The target was an arylamine N-acetyltransferase from Bacteroidota.

Target sequence: MKLPNYLHRIGYDQTPAVTEETLFALHKAHVLQVPFENLDVIAKIPIELDQERFYHKIVTNGRGGICYELNGAFKLLLDSIGIESFFISCNVYVPAMDFYGADFGHIALITKLGEEQYLVDVGFGDVFIEPLKLLYDSPQEQFGTFYRFSRLTGGEVLLEKSEDGVEYRKMFKFKAIPRQLQEFAALCEFHQHAPQAPFNKQAICTRPTPEGRVTLTPNTLIVSHGKDKQEHAIASEDTFNELLAQHFNIKLQPSF

Starting nanobody, numbered sequentially along the chain: EVQLVESGGGLVQAGGSLRLSCAASGFTFSKYAMYWYRQAPGKEREWVAAILSSGLTAYADSVKGRFTISRDNSKNTVYLQMNSLKPEDTAVYYCNVGVPTKGEDFKYYWGQGTQVTVSS

All structures and binding outcomes described here were computed, not measured.

## Round 1: Lys31Met + Asn96Phe

With Lys31Met + Asn96Phe, the predicted affinity of the binder for the target stayed about where it was. In CDR1, Met31 grazed target Pro195, as lysine had, and also Gln196. In CDR3, Asn96 had brushed target Met97, whereas Phe96 lay against target Phe99. Two backbone hydrogen bonds appeared elsewhere without evident benefit, and the starting design remained the incumbent.

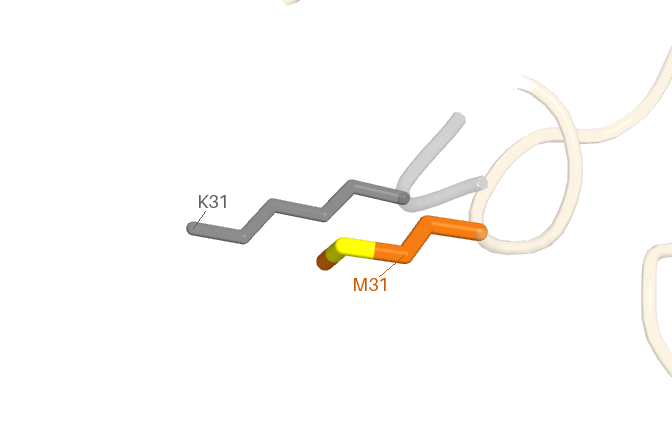
Lys31Met, with the old side chain gray and the new one orange; target residues, blue in other close-ups, are too distant to appear. Only one of the repeated predictions is pictured each time, with dashes for its possible hydrogen bonds; the text counts only contacts that most of the models share.

## Round 2: Asn96Arg

When introduced into this binder, Asn96Arg severely impaired predicted binding. Arginine reached target Phe99, as phenylalanine had. Since the aromatic ring had been tolerated, the likely difficulty was a positive charge beside the target's nonpolar Met97 and Phe99. Asn96 was retained.

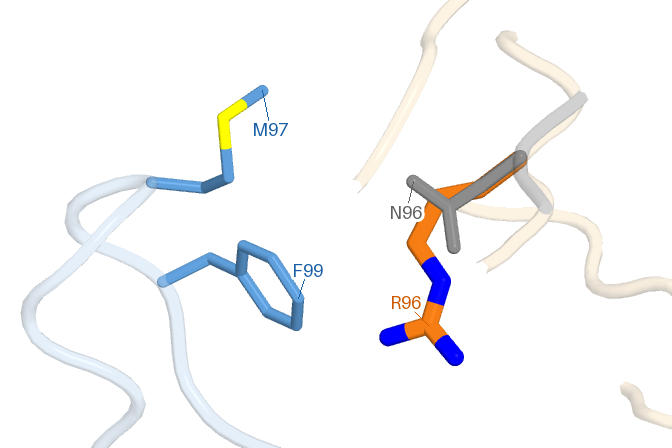
Asn96Arg beside target Met97 and Phe99.

## Round 3: Leu56Ile

What Leu56Ile produced was weaker predicted binding. Both isomers rested on target Ala186 and Glu189 from CDR2, so the contacts did not explain the loss. Branching nearer the backbone may have fitted this helical surface less well, and Leu56 stayed.

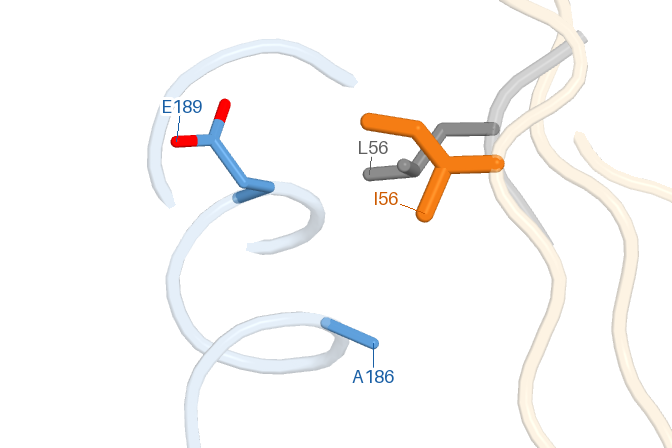
Leu56Ile with target Ala186 and Glu189.

## Round 4: Ala33Gln + Gly98Leu

With Ala33Gln + Gly98Leu, computed affinity fell sharply. Ala33 in CDR1 had sat against target Phe190 and made a backbone hydrogen bond to target Gln196. Glutamine touched both, and target Ala194, but lost the bond. In CDR3, Leu98 pressed on the same Gln196, which glycine had only skimmed. Crowding was a plausible cause, though neither replacement could be blamed alone, and both were discarded.

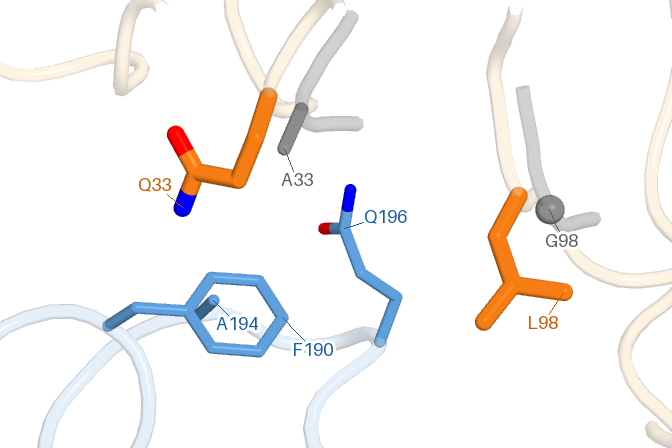
Ala33Gln + Gly98Leu near target Phe190, Ala194 and Gln196.

## Round 5: Ala33Ser

Introduced alone, Ala33Ser impaired modelled binding. Serine preserved both the contact with target Phe190 and the backbone bond to target Gln196. Its hydroxyl may have shed water beside the aromatic ring without finding a compensating partner. Alanine was kept.

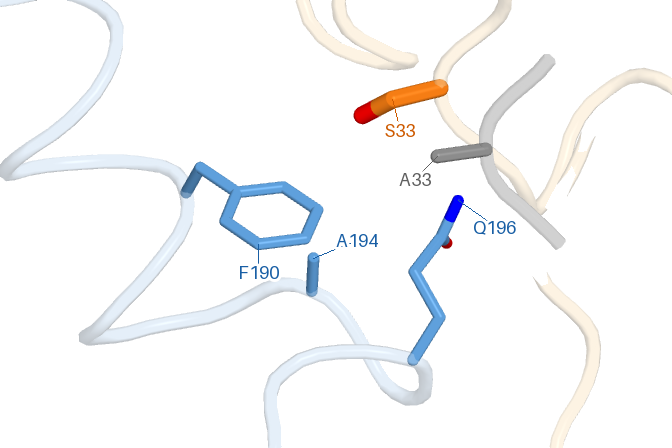
Ala33Ser among target Phe190, Ala194 and Gln196.

## Round 6: Leu52Trp

Leu52Trp produced much weaker predicted binding. Leucine in CDR2 had leaned on target Phe190, and tryptophan added target Leu187, but binder Glu104 lost its backbone hydrogen bond to target Lys201. The rigid indole may have been too bulky to fit without shifting the binder. The incumbent stood.

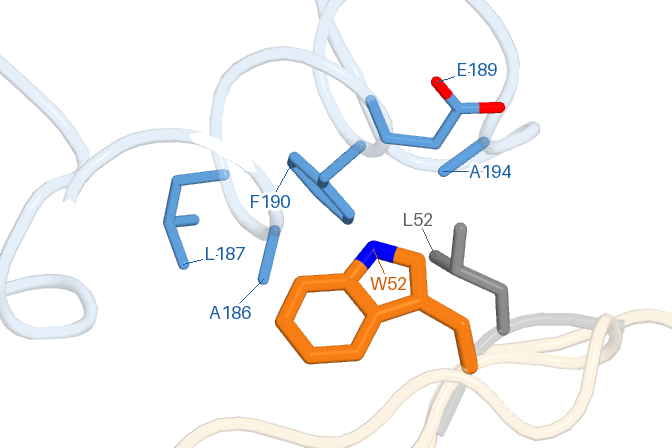
Leu52Trp facing target Ala186, Leu187, Glu189, Phe190 and Ala194.

## Round 7: Phe106Glu + Tyr108Ile

With Phe106Glu + Tyr108Ile, expected affinity dropped steeply. Phe106 had covered target Pro195 and Gln196, while glutamate kept only Gln196. Tyr108 had spanned target Val94, Ala96 and Met97, while isoleucine met Met97 and Phe99. The backbone bond to target Lys201 also disappeared. Removing both CDR3 rings probably sacrificed useful nonpolar contact, although their shares could not be separated. Neither replacement was kept.

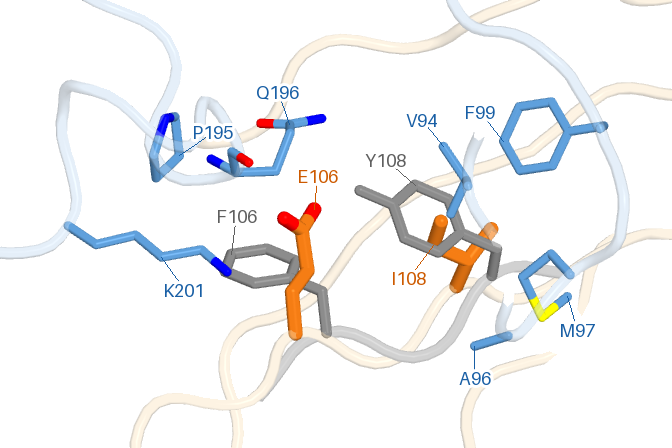
Phe106Glu + Tyr108Ile with target residues including Val94, Met97, Phe99, Pro195 and Gln196.

## Round 8: Leu52Met

When placed in the binder, Leu52Met improved predicted binding. Where leucine had engaged only target Phe190, methionine also reached Ala186 and Glu189 on the same helix. Its flexible, unbranched chain presumably followed this surface better than leucine or tryptophan could. Elsewhere, binder Tyr108 and Trp110 took over from Arg45 against target Phe99. This design became the incumbent.

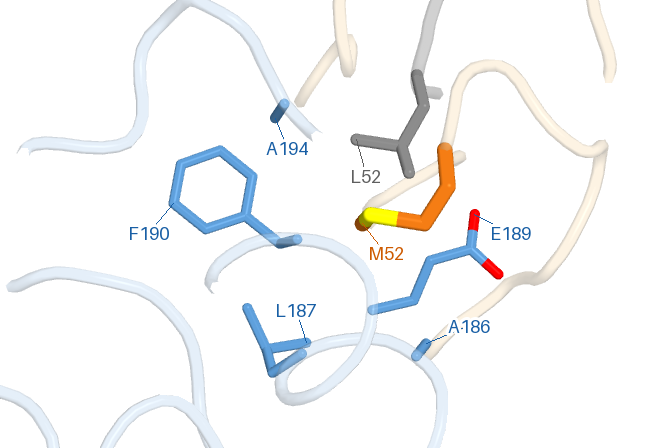
Leu52Met alongside target Ala186, Leu187, Glu189, Phe190 and Ala194.

## Round 9: Tyr35Glu

What Tyr35Glu produced was tighter computed binding. Tyrosine in CDR1 had contacted target Ala102 and Phe190, whereas glutamate scarcely reached Ala102, and binder Tyr37 lost its hydrogen bond to the backbone of target Tyr100. These losses did not account for the gain; one possibility was relief from a poorly accommodated tyrosine hydroxyl. Glu35 was carried forward with Met52.

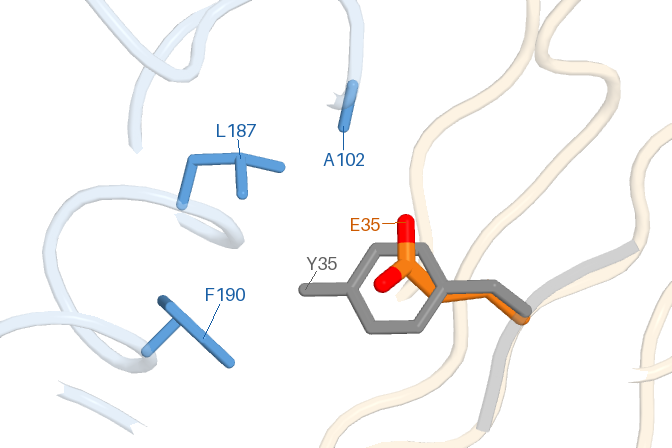
Tyr35Glu near target Ala102, Leu187 and Phe190.

## Round 10: Phe106Tyr + Tyr108Arg

With Phe106Tyr + Tyr108Arg, predicted affinity fell far below the incumbent's. Phe106 had by then settled on target Pro198, and tyrosine lay instead against target Gln196 and Lys201. Arg108 held target Met97 and Phe99 but gave up Val94. A charge on this nonpolar patch may have been costly, as suspected for Arg96, but Tyr106 could also have contributed. The pair was rejected.

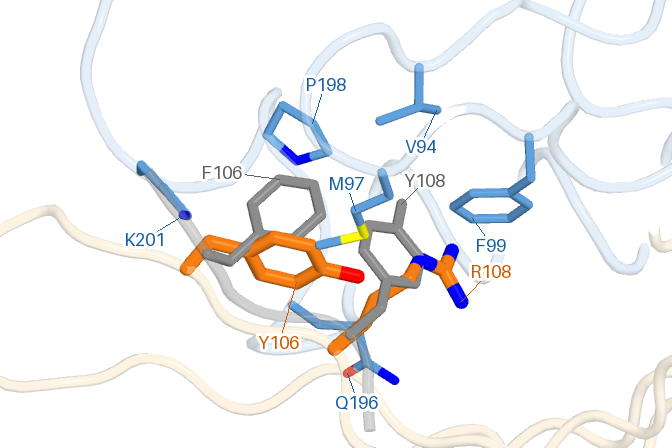
Phe106Tyr + Tyr108Arg with target Val94, Met97, Phe99, Gln196, Pro198 and Lys201.

## Round 11: Ser54Pro

Once introduced, Ser54Pro impaired modelled binding. In the incumbent's CDR2, Ser54 had formed a hydrogen bond to target Glu189. Proline, which has no donor, made no lasting target contact, and binder Met52 also slipped off that glutamate. The missing bond, perhaps with a reshaped loop, was a likely cause. Serine stayed.

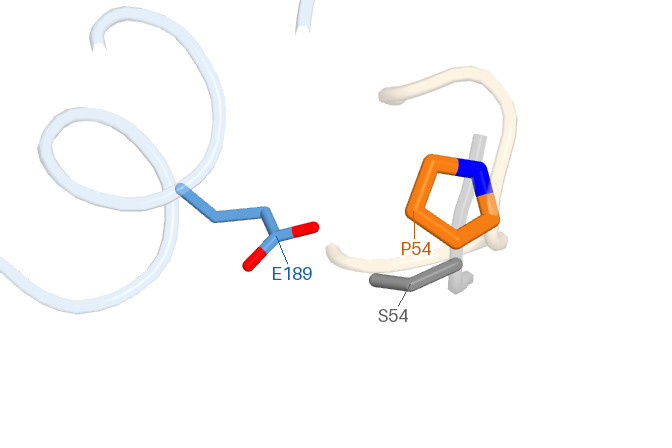
Ser54Pro beside target Glu189.

## Round 12: Met52Ile + Gly98Met

The result of Met52Ile + Gly98Met was weaker predicted binding. The shorter, branched Ile52 retained target Glu189 and Phe190 but lost Ala186, while Met98 bore on target Gln196, which glycine had hardly met. Reduced reach, added bulk or both may have been responsible, and the incumbent was unchanged.

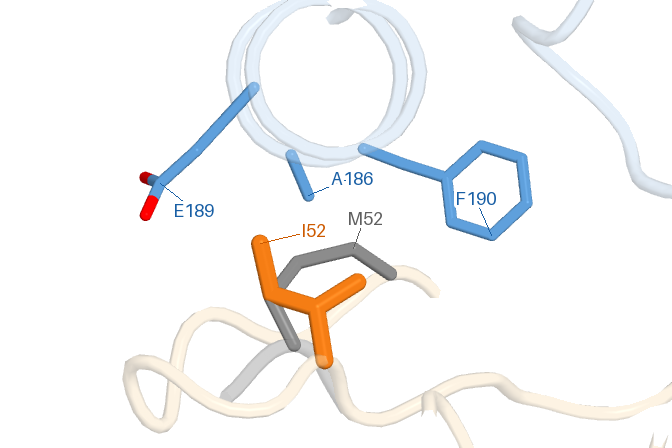
Met52Ile with target Ala186, Glu189 and Phe190.

## Round 13: Glu35Phe + Phe106Ala

With Glu35Phe + Phe106Ala, computed affinity rose. Phe35 restored the packing against target Ala102 and Phe190 that glutamate had lacked, now without tyrosine's hydroxyl. Position 106 exchanged target Pro198 for Gln196. Hydrogen bonds returned between binder Tyr37 and target Tyr100, and between binder Glu104 and target Lys201. A nonpolar ring plausibly suited position 35, but the gain belonged to the pair, and both entered the incumbent.

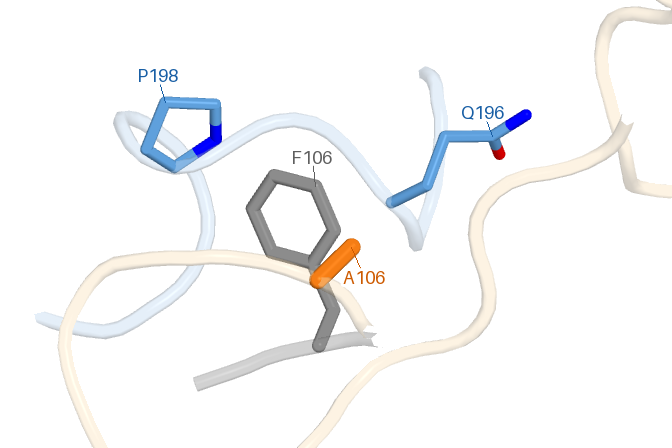
Phe106Ala near target Gln196 and Pro198.

## Round 14: Ala33Asn + Ser54Leu

Introduced together, Ala33Asn + Ser54Leu greatly impaired predicted binding. Asn33 stayed against target Phe190 but lost alanine's backbone bond to target Gln196. Leu54 merely brushed target Glu189, to which serine had been hydrogen bonded. Each replacement thus removed a polar anchor, and either loss could have mattered. Both were dropped.

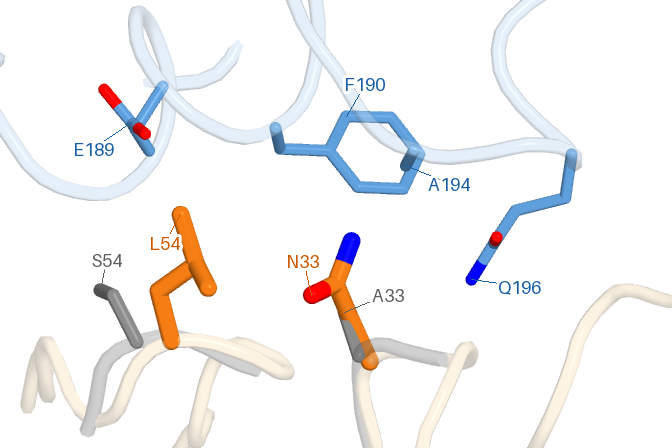
Ala33Asn + Ser54Leu with target Glu189, Phe190, Ala194 and Gln196.

## Round 15: Phe35Tyr + Asp105Met

What Phe35Tyr + Asp105Met produced was weaker modelled binding. Tyrosine met target Ala102 and Phe190 just as phenylalanine had. In CDR3, Asp105 had lightly touched target Lys201, whereas methionine found no stable partner, and neighboring Glu104 lost its backbone bond to that lysine. The hydroxyl or the loosened loop could have explained the decline. The incumbent held.

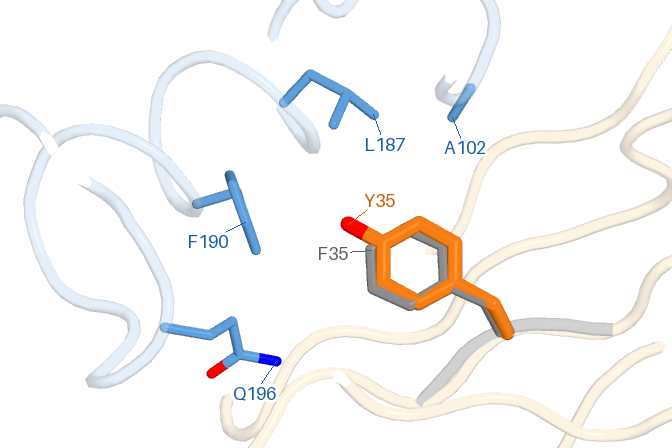
Phe35Tyr among target Ala102, Leu187, Phe190 and Gln196.

## Round 16: Phe35Tyr + Gly98Ala

With Phe35Tyr + Gly98Ala, expected affinity fell. The ring at 35 kept its partners, Ala98 made firmer contact with target Gln196 than glycine had, and binder Asp61 came close to the like-charged target Asp103. A second decline with Tyr35 strengthened the suspicion against its hydroxyl, although the methyl group at 98 could not be cleared. Neither was adopted.

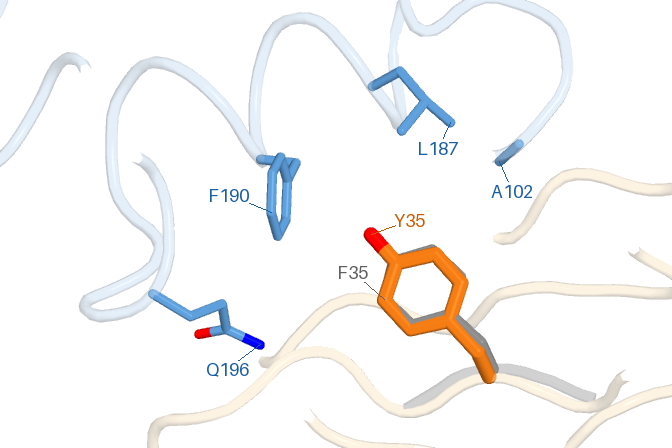
Phe35Tyr facing target Ala102, Leu187, Phe190 and Gln196.

## Round 17: Tyr108Phe

When introduced into the incumbent, Tyr108Phe had essentially no effect on predicted binding. Both rings covered target Val94, Met97 and Phe99, suggesting that the aromatic surface did the work and the hydroxyl was dispensable here. Tyr108 was left in place.

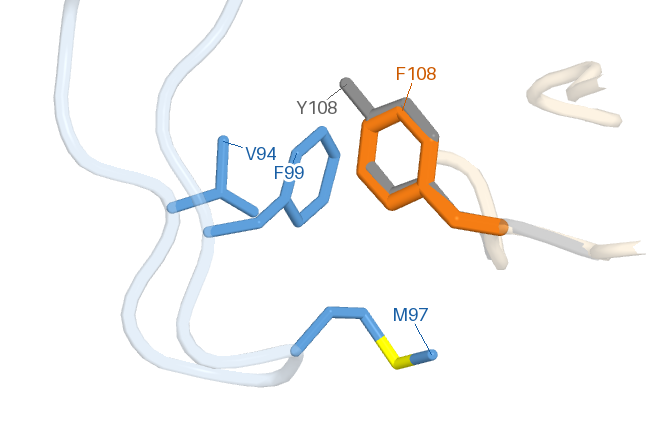
Tyr108Phe against target Val94, Met97 and Phe99.

## The final design and the target's preferences

The best design was that of round 13, carrying Tyr35Phe + Leu52Met + Phe106Ala relative to the start. It was predicted to bind far better than the starting nanobody, with a confidently modelled interface.

Final sequence: EVQLVESGGGLVQAGGSLRLSCAASGFTFSKYAMFWYRQAPGKEREWVAAIMSSGLTAYADSVKGRFTISRDNSKNTVYLQMNSLKPEDTAVYYCNVGVPTKGEDAKYYWGQGTQVTVSS

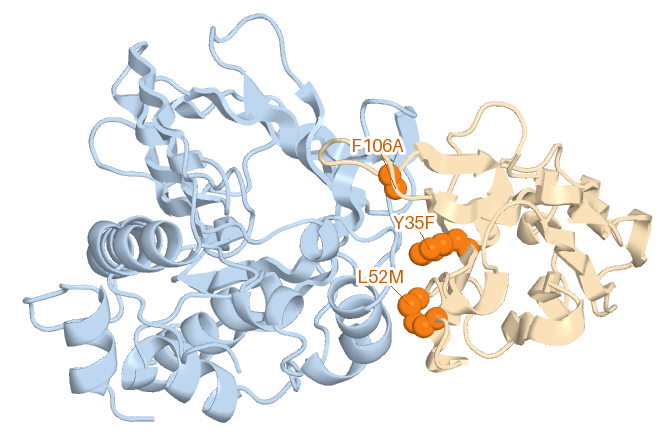
The final complex, with the target pale blue, the binder pale orange and side chains that differ from the start as orange spheres.

Around the target helix bearing Ala186, Glu189 and Phe190, the predictions favored closely fitting nonpolar side chains on the binder: a small alanine at 33, a flexible methionine at 52 and leucine at 56, with Ser54 supplying a hydrogen bond. They also favored phenylalanine at 35 with alanine at 106, a gain seen only as a pair.

The target's Val94, Met97 and Phe99 patch accepted either tyrosine or phenylalanine at binder position 108. Binder Tyr32 and Pro100 covered target Pro195 and Gln196, while framework Tyr37, Trp47 and Trp110 and a salt bridge from Asp61 to target Arg179 added further contacts, though none of these positions was varied.

The predictions disfavored larger or more polar residues at binder position 33, tryptophan at 52, proline at 54, isoleucine at 56 and arginine at 96. Tyrosine at 35 also appeared to be a liability. On evidence from paired replacements only, they discouraged adding a side chain at 98 or removing the ring at 108. Extra contacts alone were a poor guide to predicted affinity, which seemed to depend more on matching shape and polarity.